Mutating a nanobody against an HdeA/HdeB family protein

The target is an HdeA/HdeB family protein from Methylobacterium: MAVFGRAPMARGLRVAPATALATVMLLLPGMRSATAADFDCVGFLRMHGLLRRASTACGFTEYNPAIVDRARICFDALGSRRGTEEVQSGVAEFERLRSTRHHDAVCAMLAAKFSMVVRP

The starting binder is a nanobody, numbered sequentially along its chain: EVQLLESGGGEVQPGGSLRLSCAASGFTFSSSFMHWYRQAPGKQREWVSTITSGGSTFYASSVKGRFTISRDNAKNTLYLQMSSLRAEDTAVYYCAKFKSENFWDDDTDYWGQGTLVTVKP

Structure prediction before any mutation:
Amino acid sequence: MAVFGRAPMARGLRVAPATALATVMLLLPGMRSATAADFDCVGFLRMHGLLRRASTACGFTEYNPAIVDRARICFDALGSRRGTEEVQSGVAEFERLRSTRHHDAVCAMLAAKFSMVVRP
Amino acid sequence: EVQLLESGGGEVQPGGSLRLSCAASGFTFSSSFMHWYRQAPGKQREWVSTITSGGSTFYASSVKGRFTISRDNAKNTLYLQMSSLRAEDTAVYYCAKFKSENFWDDDTDYWGQGTLVTVKP
Repeated sequence: MAVFGRAPMARGLRVAPATALATVMLLLPGMRSATAADFDCVGFLRMHGLLRRASTACGFTEYNPAIVDRARICFDALGSRRGTEEVQSGVAEFERLRSTRHHDAVCAMLAAKFSMVVRP
Repeated sequence: EVQLLESGGGEVQPGGSLRLSCAASGFTFSSSFMHWYRQAPGKQREWVSTITSGGSTFYASSVKGRFTISRDNAKNTLYLQMSSLRAEDTAVYYCAKFKSENFWDDDTDYWGQGTLVTVKP
């Protein structure tokens, strides 16, 4: 059976910086100036957790420090408990991908698709 | 609907060569990453090779230097050129397309039906 669509909890995340902004269509009423609340920090931290785990498991040599800086902003916005939960969701997704697609294929795909975040 | 159809398998002597093809339809082939996997009798399916939409290639250590993945975007066709074949290369070979744009997704990836490669002892 082919898996299509996104898990309900994965809210619009593909490439953290770009897709996170696209997913902020979930803005709530009572809008103020564009802030960290308008940015999809949930989706961003999920992708950050996925790619950070992949960097360790795949042996990538670099991780873009701008992504780490944005992750700190998102932790401040969501709070530690919520931020940790979303990072751990990303870790779990990496492990699921490895179990269904094979470790090396997942590492090759992530290195190619997220070359602005990770380096092999 | 995504369809992947492998061909080109067969029997070959050790040291021989085969070229596998995968005819693809139902998606924009030129913008997709494409993969080869294989499954030997009694073993888990293993990754063989990947080619990106931009043409970059990756190989499992067991086949690197012997297998070459390529694509023809005009024909929507993925290839695997296998050379220096060994008994341990005997397997059903599958082409695959990942649903990589949909993380946290219940759907599985797309797979062909497979083509058998037998390297005779």

Every structure and every change in binding described here is predicted, not measured.

Q: True or false: D105I, in the binder's CDR3, strengthens predicted binding.

A: False; predicted binding gets far weaker. Asp105 makes a backbone hydrogen bond with the target's Arg96, while the isoleucine variant cannot be placed reliably on the target. A branched hydrocarbon may suit this charged neighbourhood less well than an acid does. The starting design remains the running best.

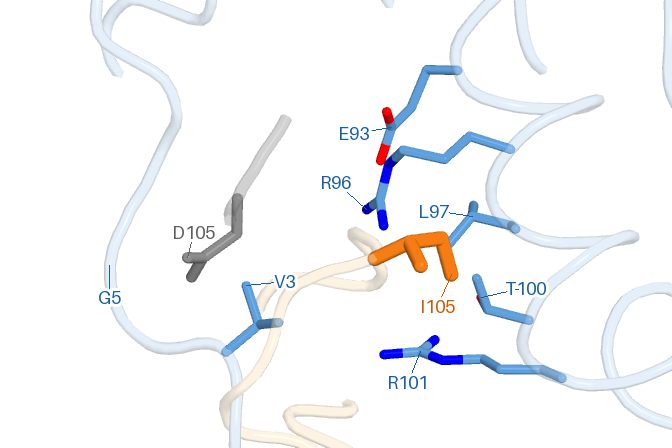
D105I on the earlier pose, with the old side chain gray, the new one orange and target residues, including Glu93 and Arg96, blue. Here and below, any dashes link polar atoms that lie close in one sampled model; a bond that most other predictions lack is treated as absent in the text.

Q: Could you say whether, after F98W in CDR3, the binder is expected to attach better?

A: Yes, it is expected to attach better. Phe98 rests against the target's Arg101 and Met109. Tryptophan keeps both and also reaches Ala105, so its larger ring probably covers this helical surface more fully. The binder's Glu101 also gains a backbone hydrogen bond with target Lys113. F98W is carried forward.

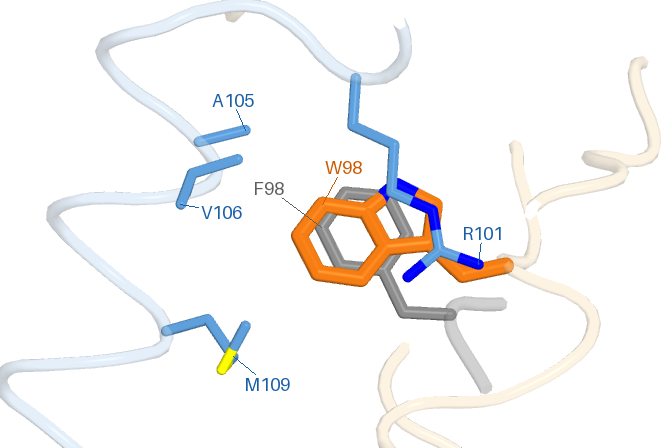
F98W with target Arg101, Ala105, Val106 and Met109.

Q: If F58Y/F103I/T108D were adopted, would it be worth keeping?

A: No, predicted binding declines sharply, and no trustworthy pose emerges. In the running best, CDR2's Phe58 lies against target Ala108 and Ala112, while CDR3's Thr108 grazes target Arg101. The binder's Phe103 sits in a hydrophobic patch formed by the target's Met47, Leu50, Leu97, Met109, Leu110 and Phe114. Losing that ring is a plausible cause, but the three effects cannot be separated.

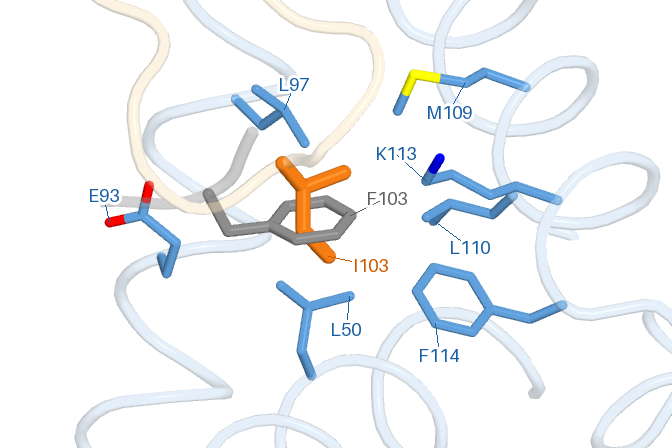
F103I with target Leu50, Leu97, Met109, Leu110 and Phe114.

Q: True or false: D107G, in CDR3, strengthens modelled binding.

A: True, modelled binding improves. Asp107 has a salt bridge with target Arg96 and a hydrogen bond to target Thr100, and glycine gives up both. The binder's Tyr37 moves its packing from target His102 to Arg101, while its Phe33 and Phe58 lose target Lys113 and Ala108 respectively. These contacts do not explain the gain, though glycine may let the loop settle more comfortably. D107G joins the running best.

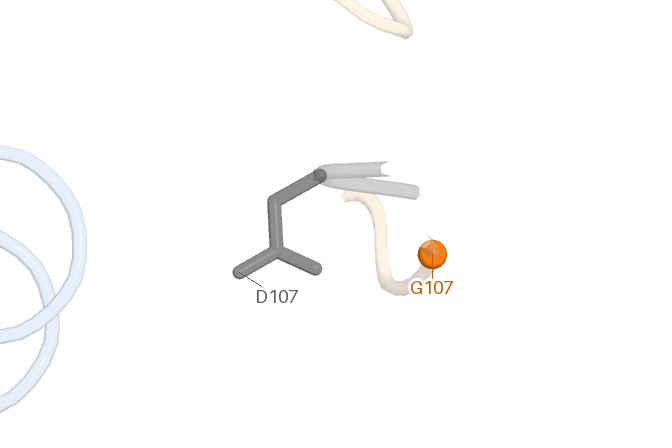
D107G, with the old binder laid onto the new pose and no target residue close enough to draw.

Q: After W98N/F103Y, is the binder predicted to attach better than before?

A: No, it is predicted to attach far less well, with no dependable pose. Small, polar asparagine probably cannot replace Trp98 against target Arg101, Ala105 and Met109, and the binder's Tyr103 would bring a hydroxyl to the hydrophobic patch. Either or both could be responsible.

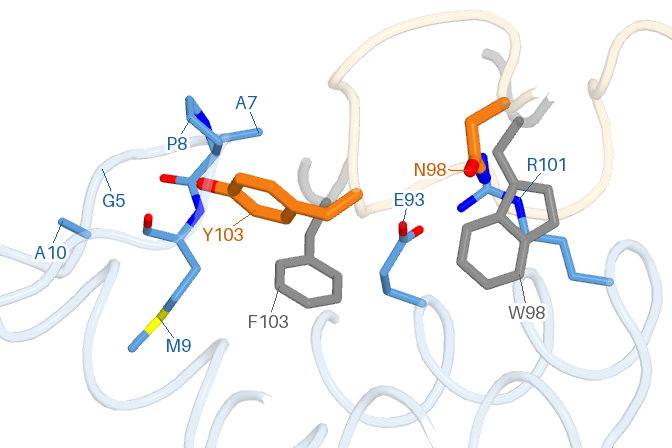
W98N/F103Y on the earlier pose, with target residues including Met9, Glu93 and Arg101.

Q: Would W104S, in CDR3, be worth keeping for binding purposes?

A: No, computed binding declines. Trp104 lies against the target's Arg46, Met47, Gly90 and Glu93, with a hydrogen bond to Ser89 and a backbone one with Glu93. Serine only brushes Glu93. Next door, the binder's Phe103 loses target Met47 and Leu50 while picking up Lys113, which suggests that the tryptophan also helps seat its neighbour.

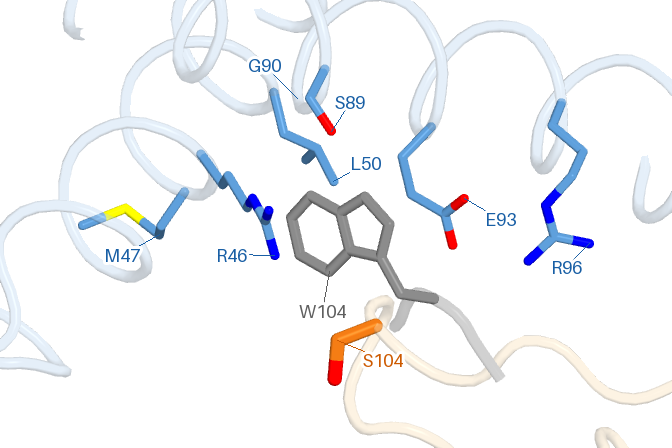
W104S with target Arg46, Met47, Ser89, Gly90 and Glu93.

Q: True or false: N102S/D105G/D109E, all in CDR3, strengthens predicted binding.

A: False; predicted binding gets much weaker, and the binder's placement becomes uncertain. Beforehand, Asn102 has no lasting contact and Asp105 only skims target Glu93 and Arg96, but Asp109 packs against target Arg101 and forms a salt bridge with it. Glutamate keeps the charge, though its extra length might disturb that pairing. This variant cannot tell us which mutation matters.

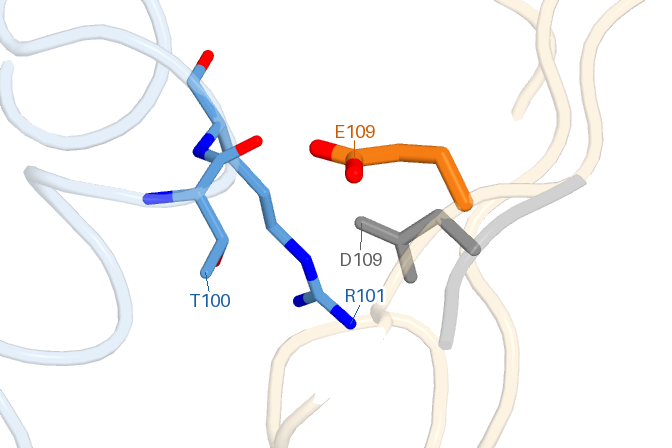
D109E on the earlier pose, with target Thr100 and Arg101.

Q: Could you say whether F103V makes the binder attach better in the model?

A: No, modelled attachment is far worse, and no convincing pose is found. The binder's Phe103 reaches target Met47, Leu50, Leu97, Leu110 and Phe114. Valine is hydrophobic too, so greasiness alone seems insufficient: the patch appears to need the reach and broad face of an aromatic ring.

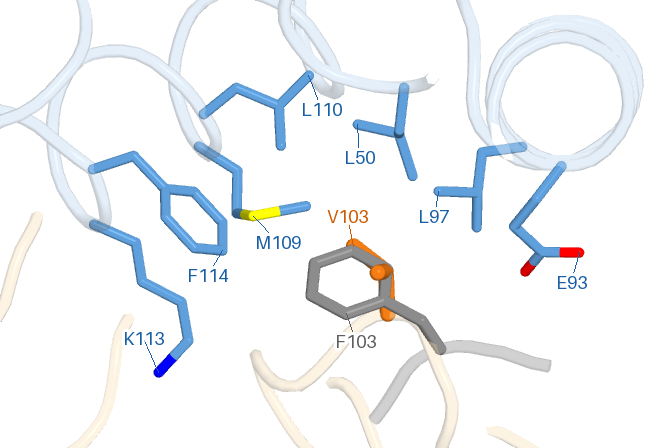
F103V with target Leu50, Leu97, Leu110 and Phe114.

Q: If T50L, in CDR2, were adopted, would it be worth keeping?

A: No, predicted binding declines. Thr50 touches target Met109, and leucine adds Ala108, but the pose shifts. The binder's Phe33, His35 and Phe58 gain contacts, while its Tyr37 and Ser100 lose their hydrogen bonds with target Arg101, and Tyr37 its packing there too. The extra bulk seems to buy new packing at the cost of a more valuable grip.

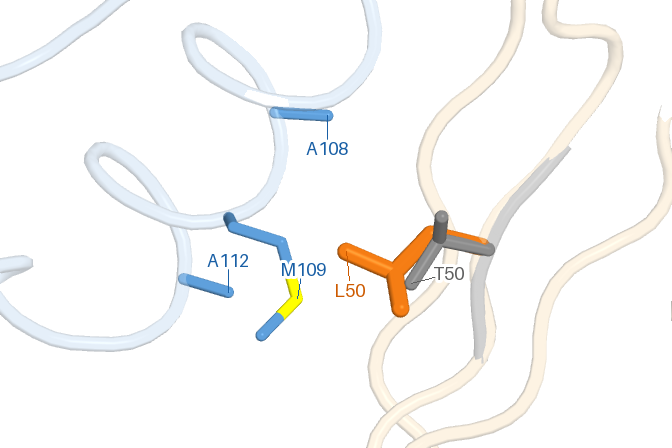
T50L on the new pose, with target Ala108, Met109 and Ala112.

Q: True or false: D105G on its own strengthens computed binding.

A: False; computed binding gets far weaker. Asp105 makes only glancing contact with target Glu93 and Arg96, and glycine holds none. Yet the pose shifts, and the binder's Trp104 loses its hydrogen bonds with target Ser89 and Glu93 and its packing against Gly90. A residue with little contact of its own may matter by positioning another.

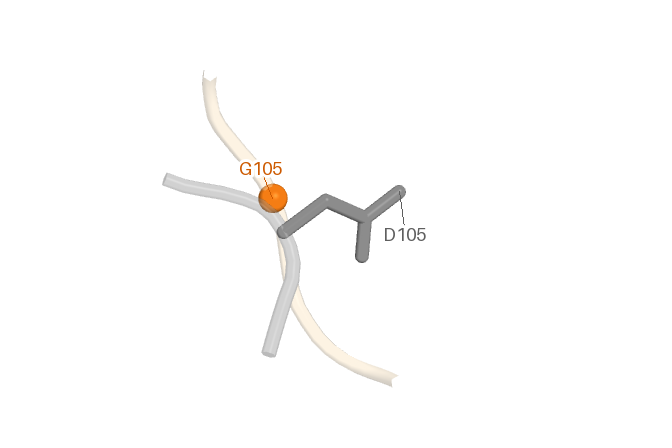
D105G, with no target residue near enough to be shown.

Q: After E101W/W104E/D105Q, all in CDR3, is the binder expected to attach better?

A: No, it is expected to attach much less well, and its pose is unresolved. The mutations replace Glu101, which has a backbone hydrogen bond with target Lys113, along with the extensively packed Trp104 and its neighbour Asp105. A glutamate at 104 might also be repelled by target Glu93, although no single cause is isolated.

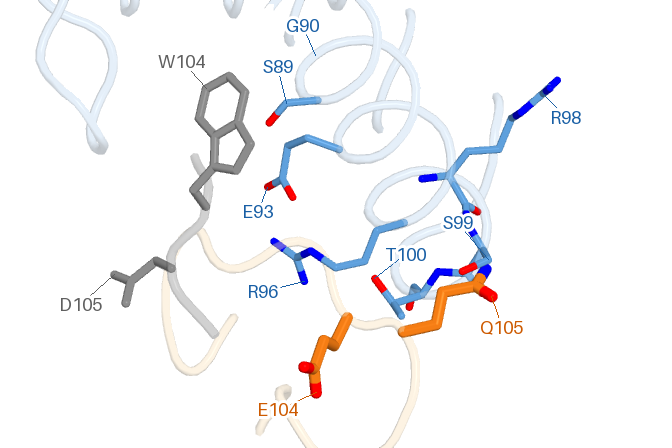
W104E/D105Q on the earlier pose, with target Ser89, Gly90, Glu93 and Arg96.

Q: Would F58Y/W98F be worth adopting for binding purposes?

A: No, predicted binding falls steeply. At binder position 58, tyrosine keeps target Ala112 but trades Met109 for Ala108. Back as phenylalanine, position 98 loses target Ala105. The binder's Glu101 exchanges its hydrogen bond with target Lys113 for packing, and its Phe33 gains target Ala112 and Lys113. Undoing F98W probably contributes, but the tyrosine's share is unknown.

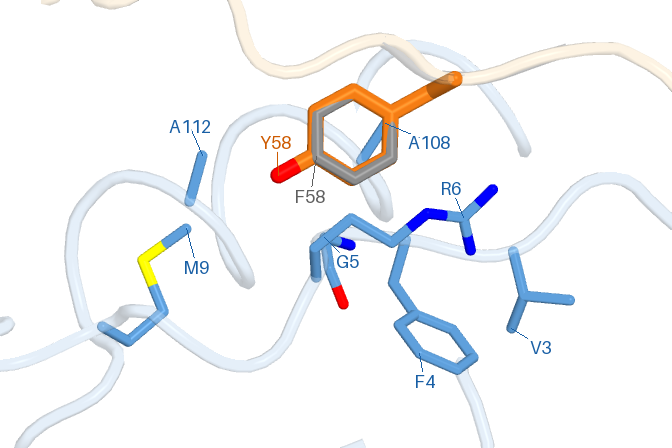
F58Y on the new pose, with target residues including Phe4, Ala108 and Ala112.

Q: True or false: W98R/F103R/D109Y strengthens modelled binding.

A: False; modelled binding gets far weaker, with no reliable placement. Two of the binder's packing rings become positive charges, and the acid that pairs with target Arg101 disappears. One new arginine would face Arg101 and the other the hydrophobic patch, so all three mutations are plausible liabilities.

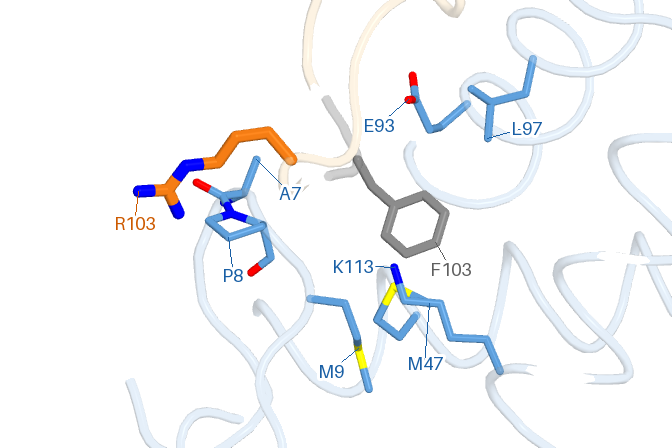
F103R on the earlier pose, with target Met47, Glu93, Leu97 and Lys113.

Q: Could you say whether, after F58V, predicted attachment is better than before?

A: No, the binder is predicted to attach less well. Phe58 covers target Met109 and Ala112, whereas valine reaches only Ala108. The binder's framework residue Tyr37 also loses its packing and hydrogen bond with target Arg101, so the ring at 58 may help hold this whole face in position.

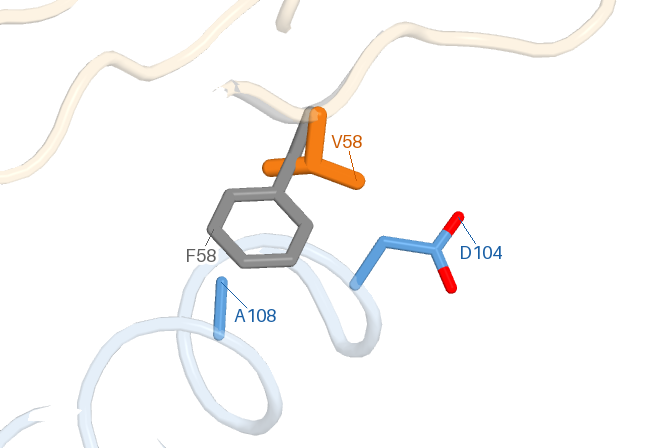
F58V on the new pose, with target Asp104 and Ala108.

Q: If F103Y/D105E/T108D were adopted, would it be worth keeping?

A: Yes, predicted binding improves. The binder's Tyr103 keeps the hydrophobic contacts of phenylalanine and adds target Lys113. Its Glu105 stays acidic and grazes target Arg96, and position 108 has no stable contact before or after. Its framework residue Glu46 now meets target His102. No one mutation can take the credit, but tyrosine is evidently tolerated in this setting. All three enter the running best.

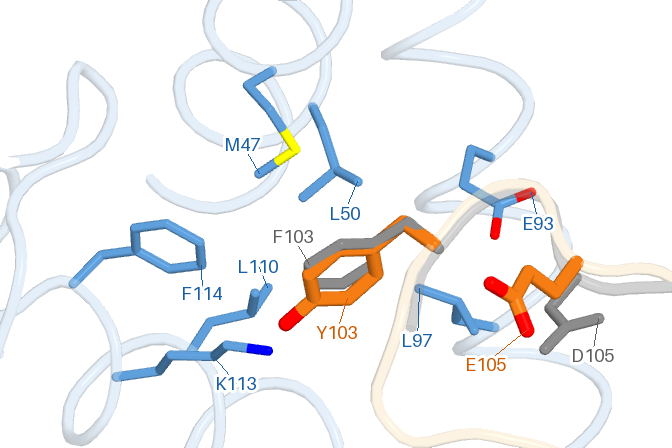
F103Y/D105E with target Met47, Leu50, Leu97, Lys113 and Phe114.

Q: True or false: T50I/W98V/S100F strengthens computed binding.

A: False; computed binding gets much weaker, and no credible pose remains. In the running best, Thr50 touches target Met109, Trp98 spans target Arg101, Ala105 and Met109, and Ser100 has a backbone hydrogen bond with that same arginine. Shrinking the tryptophan while enlarging the other two probably spoils the fit, though their separate effects are unknown.

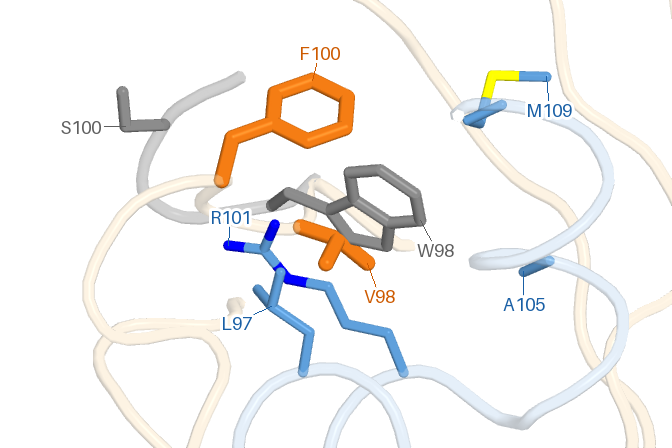
W98V/S100F on the earlier pose, with target Leu97, Arg101, Ala105 and Met109.

Q: After T52N/Y103F, is the binder expected to attach better than before?

A: Yes, it is expected to attach better. Position 52, in CDR2, makes no persistent contact as threonine or asparagine. The restored Phe103 keeps the hydrophobic patch but gives up target Lys113, and the binder's Trp104 loses a contact with target Leu50. The contacts do not account for the gain, and neither mutation is tested alone. Both are carried forward.

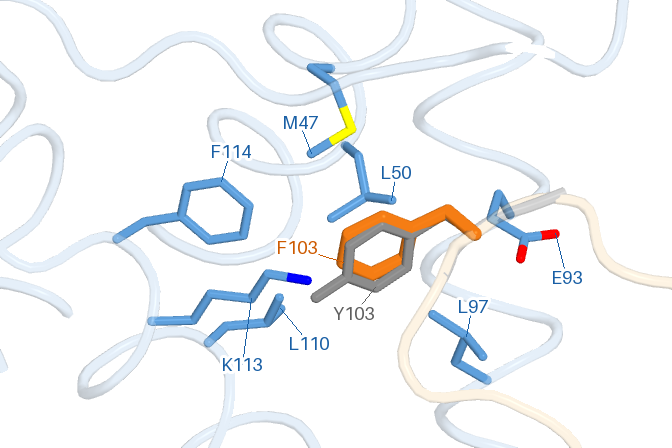
Y103F with target Met47, Leu50, Leu97, Lys113 and Phe114.

The overall best carries T52N/F98W/D105E/D107G/T108D. It is predicted to bind far better than the starting design, with a confidently modelled interface.

Its sequence is: EVQLLESGGGEVQPGGSLRLSCAASGFTFSSSFMHWYRQAPGKQREWVSTINSGGSTFYASSVKGRFTISRDNAKNTLYLQMSSLRAEDTAVYYCAKWKSENFWEDGDDYWGQGTLVTVKP

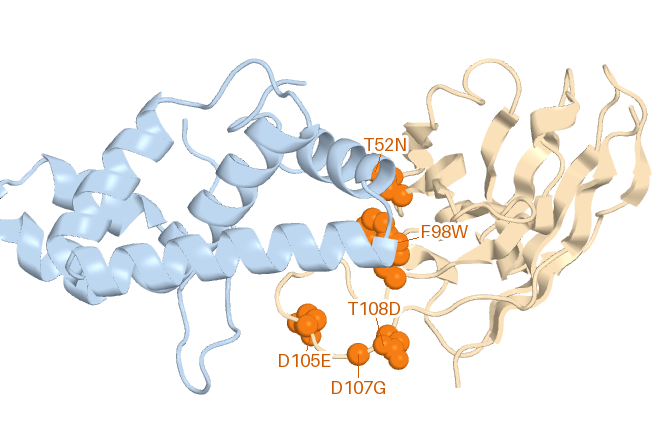
The whole final complex, with the target pale blue, the binder pale orange and the side chains that differ from the start as orange spheres.

What, then, does this target want from a binder? The predictions favor large aromatic side chains in CDR3, set against a mostly helical surface. Position 103 needs a ring for the target's Met47, Leu50, Leu97, Leu110 and Phe114: phenylalanine serves, and tyrosine is tolerated in one combination. Position 104 favors tryptophan, which offers both packing and hydrogen bonding around target Ser89 and Glu93. Position 98 prefers tryptophan to phenylalanine across target Arg101, Ala105 and Met109.

Around these rings, the predictions favor keeping target Arg101 held by the binder's Tyr37, Ser100 and acidic Asp109. They also favor a compact Thr50 and an aromatic Phe58 against target Met109, while the binder's Trp47, never varied, covers target His102, Asp104, Ala105 and Ala108. Within CDR3, an acid at 105 and glycine at 107 do well despite making little or no contact.

The changes to avoid, on these predictions, are shrinking the rings or replacing them with charges, putting isoleucine or glycine at 105, and adding bulk at 50. Contacts are best judged alongside the whole pose, since a variant can gain packing and fare worse, or lose a salt bridge and fare better.